Scientist: What is the target, and where does the antibody sit on it?

Colleague: It is a 4'-phosphopantetheinyl transferase domain-containing protein from a hydrothermal vent metagenome, possibly shown as a single domain. Enzymes of this family attach a phosphopantetheine arm to carrier proteins.
Target: MIQGLGIAVVDLPRFREVMDRRGERFLGRIFTKGEIEYCLTQRRPADHFGARYCAKLSYMKARGVFVPFKKIEVVRDAVGRPALKVLGYDETEVSVTMSHDGDIALAETLIITE
The site is mostly helical, running from Arg16 to Gly28 and from Ile36 to Ala46, with a loop at Gln42 to Arg44. Acidic residues (Glu17, Asp20, Glu24, Glu37) lie among arginines (Arg16, Arg21, Arg25, Arg43, Arg44), with greasy spots at Leu27, Ile36 and Leu40. The structures and the shifts in binding we discuss are all computed; none has been measured.

Scientist: The binder is an antibody Fv, and this is the first baseline. H: marks the heavy chain, L: the light chain, each numbered sequentially.
Starting design: VH: EVKLLESGPGLVQPSQTLSLTCTVSGFSLTDSRLSWVRQPPGKGLEWIAAIYTDGSTKYNSALKSRLSINRDTSKSQVFLKMNSLQTEDTAIYFCTRFDSSTGRIYWGPGTMVTVSS VL: DIQMTQSPPSLSASLGDKVTITCQASQDVWLLLAWYQQKPGKAPRQLIRYAKILELGTPSRFSGSGSGRDFSFSISNVASEDIASYYCLQRDSGWTFGAGTKLEIK

The predicted pose of the binder on its target:
């Protein structure tokens, strides 16, 4: 049974501008240490941060409420696919997909109960 | 390919105004922050000013009263003006690009400015 | 303004040595610290960004560590091509360079 479906789109140039103007310290307020470590090793860290921000937004849309960003962690499963780990919320199946290309990040979250 | 090239007068007299141009290619000025950094002979590096992707500016507080940074995005050029030059302003002046997507900083070769009475 | 205290101001090393340079910020700069190499007459070259991430083309014998206020940069197996001045840069609030460290090979 589908409990929620959320989609989000992020303008990556705008996200990069915010990173640059607000100072990159805000990344520490949005992302977990694991997310920061993963993204900083990538060729284009800002795009990976933008995509994860998008994934967190898509989760909040699927739930229909605000959830603090650091309670939502984008991780990779055993085969390297993105997954969500949500602090204090482990009885609901959550699926996420995310992609970024050029100027756009896109993410979709599906929440299912059996 | 990212390129930055500084150009300027070389030799100027004290009290005059320095005008420097950085001409860029391989990226848009609306996509990257540009900064000026200088280095007096035999000394360390000193950041001077930046212009951000939205056109907003930031200056080294010790130099701010004498500085102006501008750009012309259609010509891919960034300009630095420094008023009331003194001999202590003698330095190599570098143009730099910060790429917020990679976190990488690119440097031009620099242009020497000598302020001599 | 953020102050950056870099030490030592100069180093003399033998080929194959490990050397370490430190920078201390006057306030927390998180991970927003870079390490630069500058050879005489040349523009500075960024070797490390985000305190520990090597730039493409930086040999693996270079390393960086630290966060917050205290940062270290090391060269293992020092080679003759490492003769240069090295600078840290904080870019959290404005840009502040350390005073530099001149590395010589004896």
């Amino acid at each position: 049974m589908i409990q929620g479906l959320g989609i989000a789109v992020v303008d990556l140039p705008r996200f990069r501008e915010v990173m640059d103007r607000r100072g990159e310290r805000f990344l520490g307020r949005i992302f977990t240490k694991g997310e920061i470590e993963y993204c900083l090793t990538q060729r284009r860290p800002a795009d990976h941060f933008g995509a994860r921000y998008c994934a967190k937004l898509s989760y909040m849309k699927a739930r229909g409420v605000f959830v603090p960003f650091k309670k939502i962690e984008v991780v990779r499963d055993a085969v390297g696919r993105p997954a969500l780990k949500v602090l204090g919320y482990d009885e609901t199946e959550v699926s996420v997909t995310m992609s970024h290309d050029g100027d756009i990040a896109l993410a979709e979250t599906l929440i299912i109960t059996e | 390919e990212v390129k930055l090239l500084e150009s300027g007068p070389g030799l100027v007299q004290p009290s005059q105004t320095l005008s420097l141009t950085c001409t860029v290619s391989g990226f848009s000025l609306t996509d990257s922050r540009l900064s000026w950094v200088r280095q007096p002979p035999g000394k360390g590096l000193e950041w001077i000013a930046a212009i951000y992707t939205d056109g907003s500016t930031k200056y080294n507080s010790a130099l701010k009263s004498r500085l102006s940074i501008n750009r012309d995005t259609s010509k891919s050029q960034v300009f630095l003006k420094m008023n009331s030059l003194q001999t202590e302003d003698t330095a190599i002046y570098f143009c730099t690009r910060f790429d917020s997507s990679t976190g990488r900083i690119y440097w031009g070769p620099g242009t020497m400015v000598t302020v001599s009475s | 303004d953020i102050q950056m205290t870099q030490s030592p101001p100069s180093l003399s090393a033998s080929l194959g040595d490990k050397v370490t340079i430190t920078c201390q910020a006057s306030q927390d700069v998180w991970l927003l610290l870079a390490w630069y190499q500058q050879k005489p007459g040349k523009a500075p070259r960024q070797l490390i960004r985000y305190a520990k991430i090597l730039e493409l083309g930086t040999p693996s014998r270079f390393s960086g560590s630290g966060s917050g206020r205290d940062f270290s940069f090391s060269i293992s197996n020092v080679a003759s091509e490492d003769i240069a001045s090295y600078y840290c840069l904080q870019r959290d609030s404005g840009w502040t360079f350390g005073a530099g460290t001149k590395l010589e090979i004896k």
Step one is H:Arg33Asp + H:Ser56Asp. H:Arg33, in CDR-H1, packs against the target's Asp20 and forms a salt bridge with it; H:Ser56, in CDR-H2, hydrogen-bonds to the target's Arg21. If we introduced both, should we expect the binder to improve?

Colleague: No, expect a decline, and a large one by prediction. The baseline stays. Neither new side chain gets a dependable placement. A likely reason is that H:Asp33 would set a negative charge against Asp20, where a positive one had been.

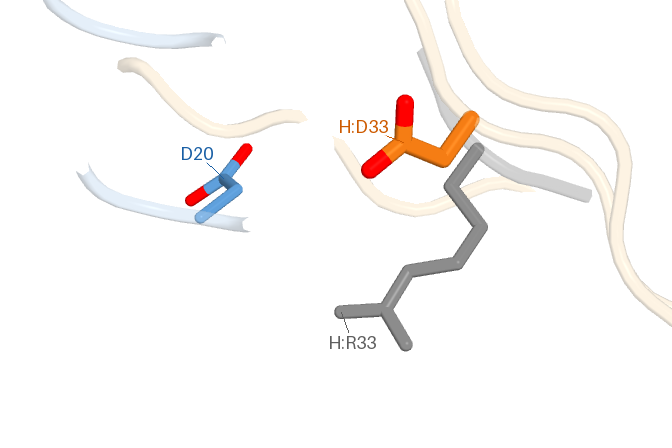
H:Arg33Asp, with the target's Asp20; the old side chain is gray, the new one orange and the target's residues blue. These views use one predicted model apiece and draw its polar contacts as dashes; the text counts only contacts that most of the models share.

Scientist: Step two is L:Leu32His + L:Asp92Trp. L:Leu32, in CDR-L1, packs on the target's Glu24. L:Asp92, in CDR-L3, packs on Arg25 and pairs with its charge. Does this strengthen how the binder holds onto the target?

Colleague: No, predicted binding gets much weaker, so the baseline is unchanged. The model finds no reliable position for either residue. Tryptophan cannot replace the lost negative charge opposite Arg25, which probably matters here.

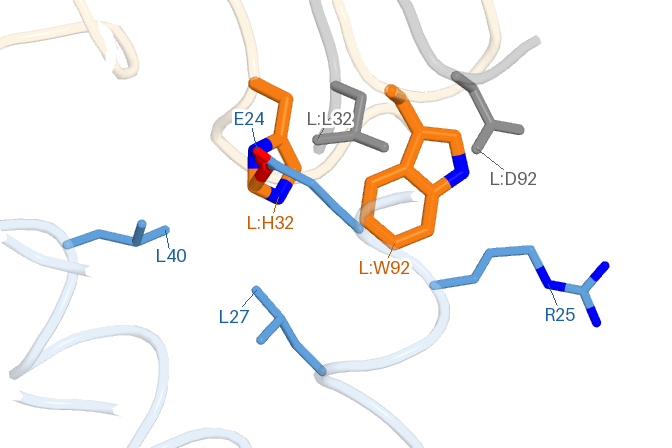
L:Leu32His and L:Asp92Trp, with the target's Glu24, Arg25, Leu27 and Leu40.

Scientist: Step three is H:Tyr52Asp + H:Phe98Trp + H:Ser101Asp. H:Tyr52, in CDR-H2, packs on the target's Asp20 and Arg21, and H:Phe98, in CDR-H3, on Asp20. H:Ser101, also in CDR-H3, packs on Arg16, hydrogen-bonds to Arg44 and pairs backbone to backbone with Ala46. Does the variant still hold on as well as before?

Colleague: No, it is predicted to hold on less well, and we keep the baseline. H:Asp52 has no steady contact, H:Trp98 moves to the target's Glu24, and H:Asp101 makes only slight contacts. H:Arg33 also loses Asp20. An acidic residue at 52, near Asp20, may contribute through repulsion.

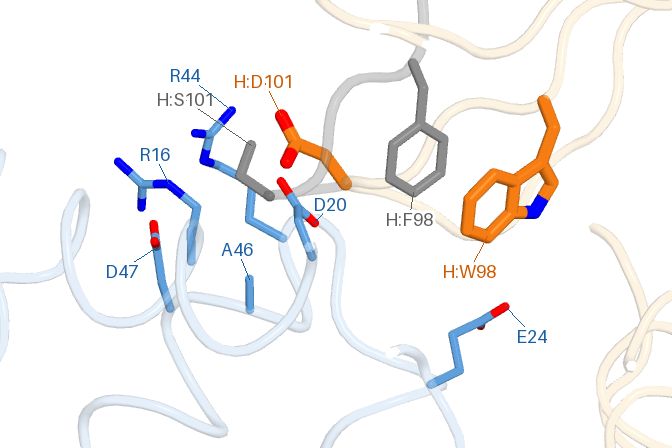
H:Ser101Asp and H:Phe98Trp, with the target's Arg16, Asp20, Glu24, Arg44, Ala46 and Asp47.

Scientist: Step four is H:Ser100Tyr + L:Trp30Glu + L:Arg49Val. H:Ser100, in CDR-H3, lightly touches the target's Arg16, Met19, Asp20 and Ala46. L:Trp30, in CDR-L1, packs on Glu24, Arg25, Leu27 and Ile36. L:Arg49, in the framework, brushes Leu40 and Gln42. Suppose someone swapped these in. Would that be an upgrade for binding?

Colleague: No, a steep downgrade is predicted, and the baseline stands. None of the three new residues is placed with confidence. Glutamate lacks the broad aromatic surface that tryptophan lays over Leu27 and Ile36, a plausible part of the loss.

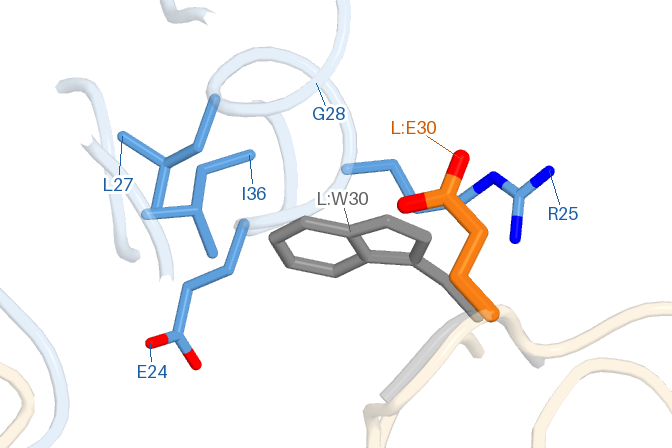
L:Trp30Glu, laid onto the earlier design's pose, with the target's Glu24, Arg25, Leu27, Gly28 and Ile36.

Scientist: Step five is H:Ser100Arg + L:Leu32Arg. The serine makes those same light contacts, and the leucine packs on the target's Glu24. Can this pair be regarded as beneficial for engagement of the target?

Colleague: No, it is predicted to be strongly detrimental, so nothing carries forward. Neither arginine has a trustworthy position. At H:100, a bulky positive side chain near the target's Arg16 may be unwelcome, though the two replacements can't be separated.

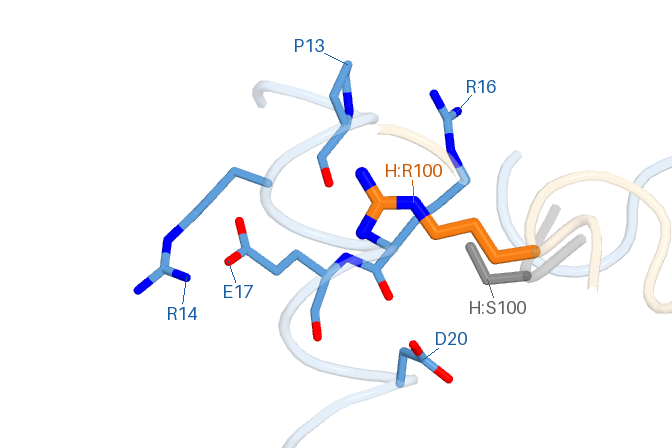
H:Ser100Arg, laid onto the earlier design's pose, with the target's Pro13, Arg14, Arg16, Glu17 and Asp20.

Scientist: Step six is H:Ser101Asp + L:Val29Ile. H:Ser101 has its contacts with the target's Arg16, Arg44 and Ala46, while L:Val29, in CDR-L1, only grazes Arg25. Assuming the variant were built, would it beat the baseline?

Colleague: Probably not; the prediction has it falling far short, and the baseline holds. Yet H:Asp101 gains salt bridges with Arg16 and Arg44, and L:Ile29 touches Arg25 as lightly as before. The backbone pairing with Ala46 is gone, which may matter, but the contacts don't really explain so large a drop.

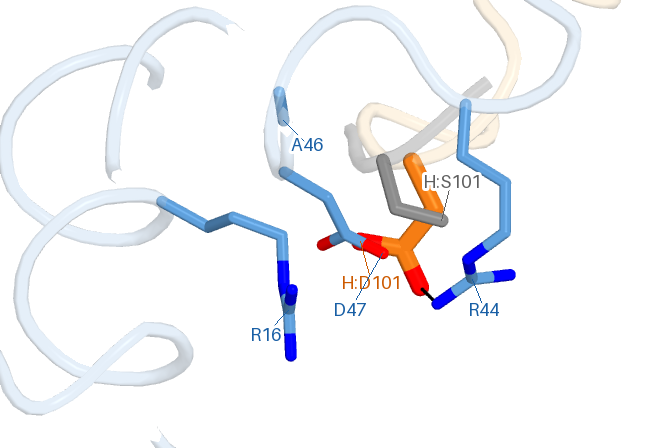
H:Ser101Asp, with the target's Arg16, Arg44, Ala46 and Asp47.

Scientist: Step seven is H:Thr53Ser + L:Ile53Tyr, both in second CDRs. H:Thr53 lightly touches the target's Glu17, and L:Ile53 lightly touches Leu40 and Thr41. If we introduced them, should we expect an improvement?

Colleague: Yes, improvement is expected, and this becomes the new baseline. L:Tyr53 now packs on Leu40 and Thr41, while H:Ser53 still makes only light contact. The larger aromatic ring probably covers more of the target, though the replacements were not tested apart.

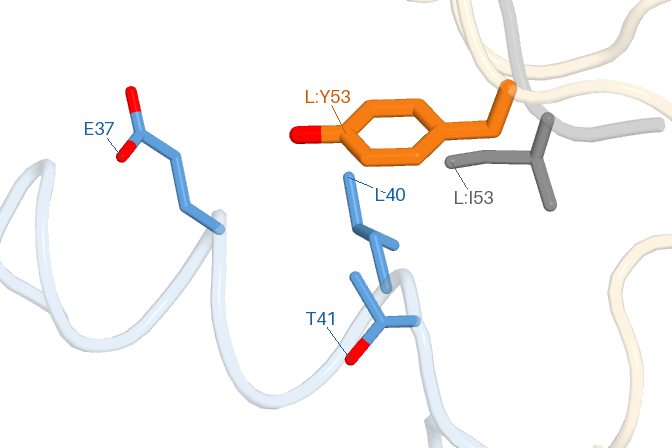
L:Ile53Tyr, with the target's Glu37, Leu40 and Thr41.

Scientist: Step eight is H:Tyr52Phe + L:Leu31Ile + L:Tyr50Met. In this baseline H:Tyr52 packs on the target's Asp20, and L:Leu31, in CDR-L1, grazes Ile36 and Leu40. L:Tyr50, in CDR-L2, packs on Glu24 and Leu40 and hydrogen-bonds to Glu24. Does this strengthen the hold?

Colleague: No, binding is predicted to get weaker, and the baseline stays put. H:Phe52 and L:Met50 keep the packing, but L:Ile31 has no steady contact. Methionine can't make the tyrosine's hydrogen bond to Glu24, a likely cost. L:Lys52 gains a salt bridge with Glu37, evidently not enough to compensate.

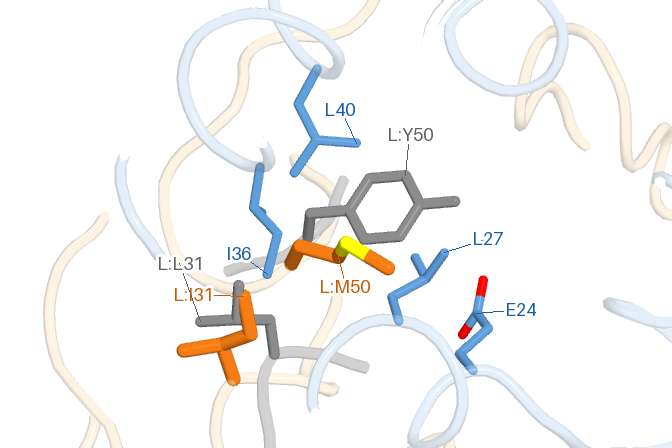
L:Tyr50Met and L:Leu31Ile, with the target's Glu24, Leu27, Ile36 and Leu40.

Scientist: Step nine is L:Val29Thr + L:Trp30Ser + L:Leu32Asp, all in CDR-L1. The valine grazes the target's Arg25, the tryptophan packs from Glu24 through Gly28 and on Ile36, and the leucine packs on Glu24. Does the variant still hold on as well as before?

Colleague: No, it is predicted to hold on far less well, so we retain the baseline. All three lack a dependable placement. Serine is too small to replace the tryptophan's aromatic surface, which probably hurts.

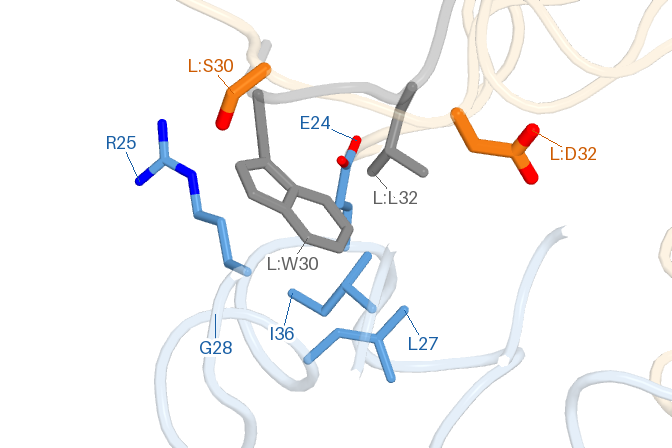
L:Trp30Ser and L:Leu32Asp, with the target's Glu24, Arg25, Leu27, Gly28 and Ile36.

Scientist: Step ten is H:Phe98Tyr + H:Ser100Ala + H:Ser101Ala. H:Phe98 lightly touches the target's Asp20 and Glu24, and H:Ser100 makes its light contacts. H:Ser101 hydrogen-bonds to Arg44 and pairs through its backbone with Ala46. Would swapping these in be an upgrade?

Colleague: No, more of a wash by prediction, and the baseline is kept. H:Tyr98 hydrogen-bonds to Glu24, H:Ala100 packs on Arg16, and H:Ala101 keeps the backbone pairing but loses Arg44. Perhaps the new polar contact offsets the lost one.

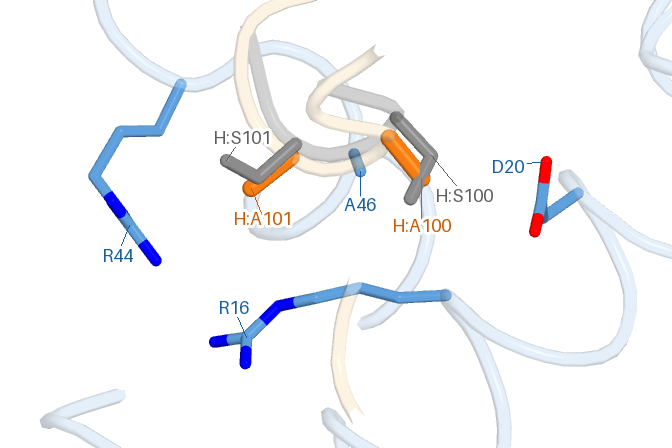
H:Ser101Ala and H:Ser100Ala, with the target's Arg16, Asp20, Arg44 and Ala46.

Scientist: Step eleven is L:Asp28Asn + L:Leu32Trp + L:Tyr53Thr. L:Asp28, in CDR-L1, makes a salt bridge and a backbone hydrogen bond to the target's Arg25. L:Leu32 packs on Glu24, and L:Tyr53 on Leu40 and Thr41. Is this beneficial for engagement?

Colleague: No, it is predicted to be highly detrimental, and the baseline survives. L:Asn28 only grazes Arg25, and L:Thr53 has no steady contact. L:Trp32 packs widely, but L:Trp30 loses Glu24, Arg25 and Leu27, so one aromatic seems to take over the other's contacts rather than add to them.

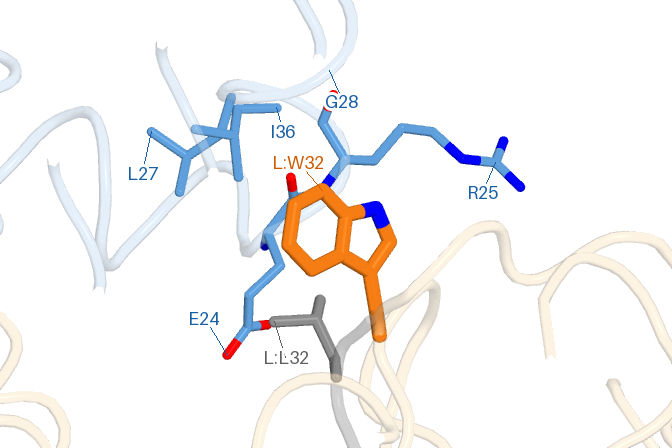
L:Leu32Trp, with the target's Glu24, Arg25, Leu27, Gly28 and Ile36.

Scientist: Step twelve is H:Asp31Glu + H:Ser101Ala. H:Asp31, in CDR-H1, has no steady contact; H:Ser101 has the Arg44 hydrogen bond and the backbone pairing with the target's Ala46. Would this variant beat the baseline?

Colleague: Most likely, yes, according to the prediction, and it becomes the new baseline. H:Glu31 still has no steady contact, and H:Ala101 keeps only the backbone pairing. H:Ser100 gains a hydrogen bond to the backbone of Arg16. That may help, but the contacts don't clearly account for the gain.

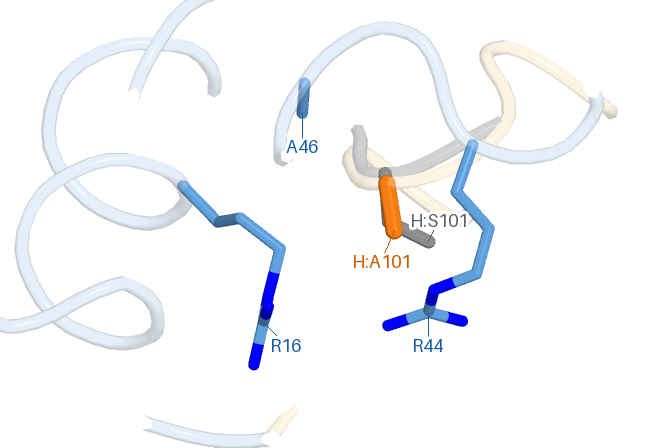
H:Ser101Ala, with the target's Arg16, Arg44 and Ala46.

Scientist: Step thirteen is H:Arg33Lys + L:Arg49Ser. H:Arg33 packs on and salt-bridges the target's Asp20; L:Arg49 now packs on Pro45 and hydrogen-bonds to the backbone of Gln42. Should we expect the binder to improve?

Colleague: No, expect a decline, so the baseline stays. Neither new residue makes steady contact. Lysine keeps the positive charge but not the contact with Asp20, and serine is probably too short to do the arginine's work.

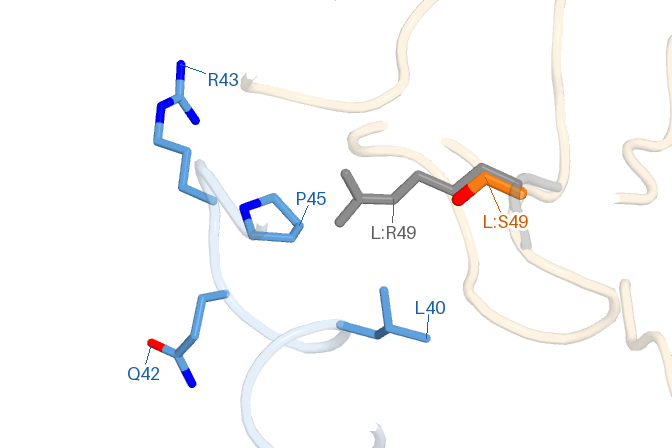
L:Arg49Ser, with the target's Leu40, Gln42, Arg43 and Pro45.

Scientist: Step fourteen is H:Ser56Glu + H:Ser100Ala + H:Arg104Tyr. H:Ser56 hydrogen-bonds to the target's Arg21. H:Ser100 packs on Asp20 and hydrogen-bonds to the backbone of Arg16. H:Arg104, in CDR-H3, has no steady contact. Does this strengthen the hold?

Colleague: Yes, it is predicted to strengthen binding, and it is the new baseline. H:Glu56 packs on Arg21 and forms a salt bridge with it, a sensible match of opposite charges. H:Ala100 packs on Arg16, and H:Tyr104 still lacks steady contact. L:Asp28 loses its salt bridge with Arg25. The credit can't be divided among the three.

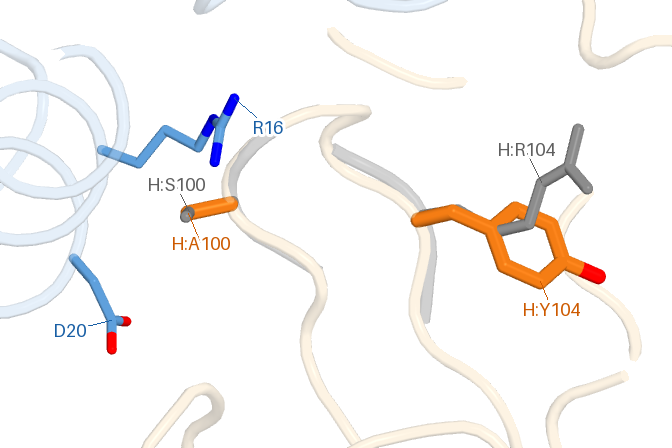
H:Ser100Ala and H:Arg104Tyr, with the target's Arg16 and Asp20.

Scientist: Step fifteen is H:Ala101Ile + L:Tyr53Leu. H:Ala101 pairs through its backbone with the target's Ala46, and L:Tyr53 packs on Leu40 and Thr41. Does the variant still hold on as well?

Colleague: No, the prediction is a much poorer hold, and the baseline remains. Neither residue is placed reliably. Isoleucine's extra bulk may disturb the close backbone pairing, but leucine at L:53 could equally be involved.

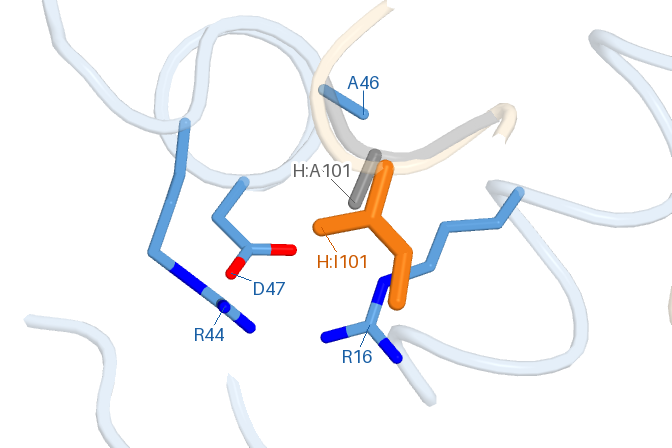
H:Ala101Ile, with the target's Arg16, Arg44, Ala46 and Asp47.

Scientist: Step sixteen is H:Arg33Lys + L:Trp30Leu. H:Arg33 has its salt bridge with the target's Asp20, and L:Trp30 packs on Arg25, Leu27, Gly28 and Ile36. Would that be an upgrade?

Colleague: No, a large downgrade is predicted, and the baseline is untouched. The whole pose shifts. H:Lys33 only grazes Asp20, L:Leu30 only grazes Ile36, and L:Arg49 loses Gln42 and Pro45. Leucine is greasy but much smaller than tryptophan, which probably leaves the patch poorly covered.

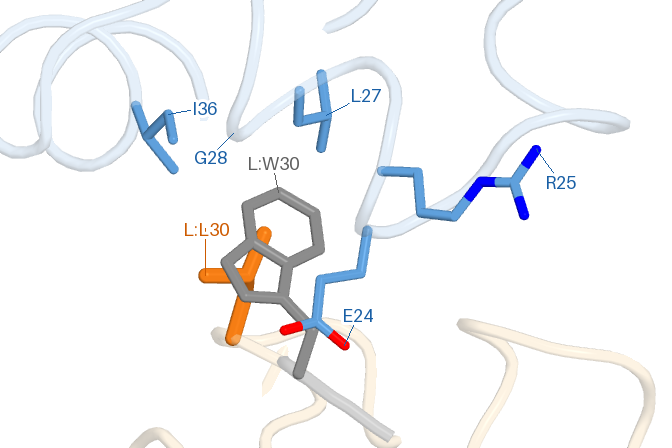
L:Trp30Leu, with the target's Glu24, Arg25, Leu27, Gly28 and Ile36.

Scientist: Step seventeen is H:Tyr52Glu + L:Tyr53Trp. H:Tyr52 packs on the target's Asp20 and Arg21, L:Tyr53 on Leu40 and Thr41. Is this beneficial?

Colleague: No, it is predicted to be severely detrimental, so the baseline stands. L:Trp53 packs on Glu37 as well as Leu40 and Thr41, but H:Glu52 has no steady contact and H:Phe98 loses Asp20. Repulsion between H:Glu52 and Asp20 is a likely factor.

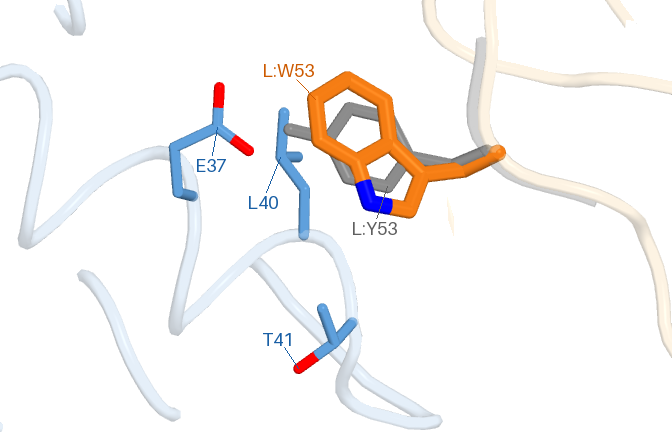
L:Tyr53Trp, with the target's Glu37, Leu40 and Thr41.

Scientist: So which design comes out on top?

Colleague: The one from step fourteen, predicted to bind far better than the starting design. It carries H:Asp31Glu, H:Thr53Ser, H:Ser56Glu, H:Ser100Ala, H:Ser101Ala, H:Arg104Tyr and L:Ile53Tyr.
Final design: VH: EVKLLESGPGLVQPSQTLSLTCTVSGFSLTESRLSWVRQPPGKGLEWIAAIYSDGETKYNSALKSRLSINRDTSKSQVFLKMNSLQTEDTAIYFCTRFDAATGYIYWGPGTMVTVSS VL: DIQMTQSPPSLSASLGDKVTITCQASQDVWLLLAWYQQKPGKAPRQLIRYAKYLELGTPSRFSGSGSGRDFSFSISNVASEDIASYYCLQRDSGWTFGAGTKLEIK

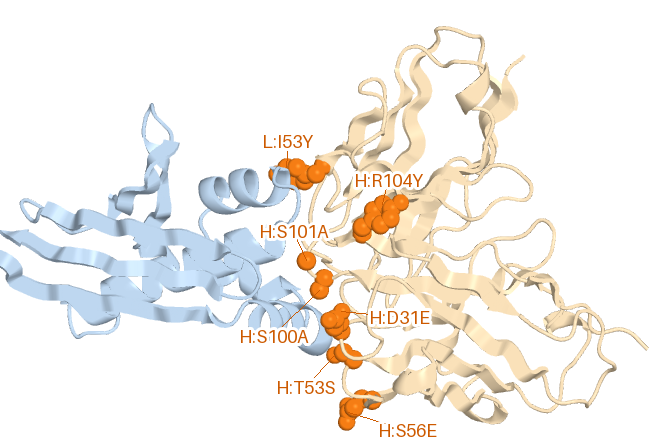
The whole final complex, target pale blue and binder pale orange, with the side chains that differ from the start as orange spheres.

Scientist: What does this target want from a binder?

Colleague: The predictions favor matching its charges and covering its greasy patch. On the heavy chain, they favor arginine at H:33 facing Asp20; aspartate and even lysine fare worse there, always alongside other changes. H:52 suits an aromatic, and acids there coincide with losses. Glutamate at H:56 suits Arg21. Small residues look best at H:100 and H:101: alanine is tolerated at both, while tyrosine or arginine at 100, and aspartate or isoleucine at 101, appear only in weaker variants.

On the light chain, L:Trp30 looks central, covering Leu27 and Ile36; glutamate, serine and leucine all accompany large losses. Tyrosine is favored at L:53 over threonine, leucine or tryptophan, and at L:50 for its bond to Glu24. Leucine at L:32, arginine at L:49 and acids at L:28 and L:92 near Arg25 are also worth keeping. L:Arg91, which salt-bridges Glu24, was never varied. Most replacements came in groups, so these are leanings, not proofs. Step six adds a caution: new salt bridges alone don't guarantee a better prediction.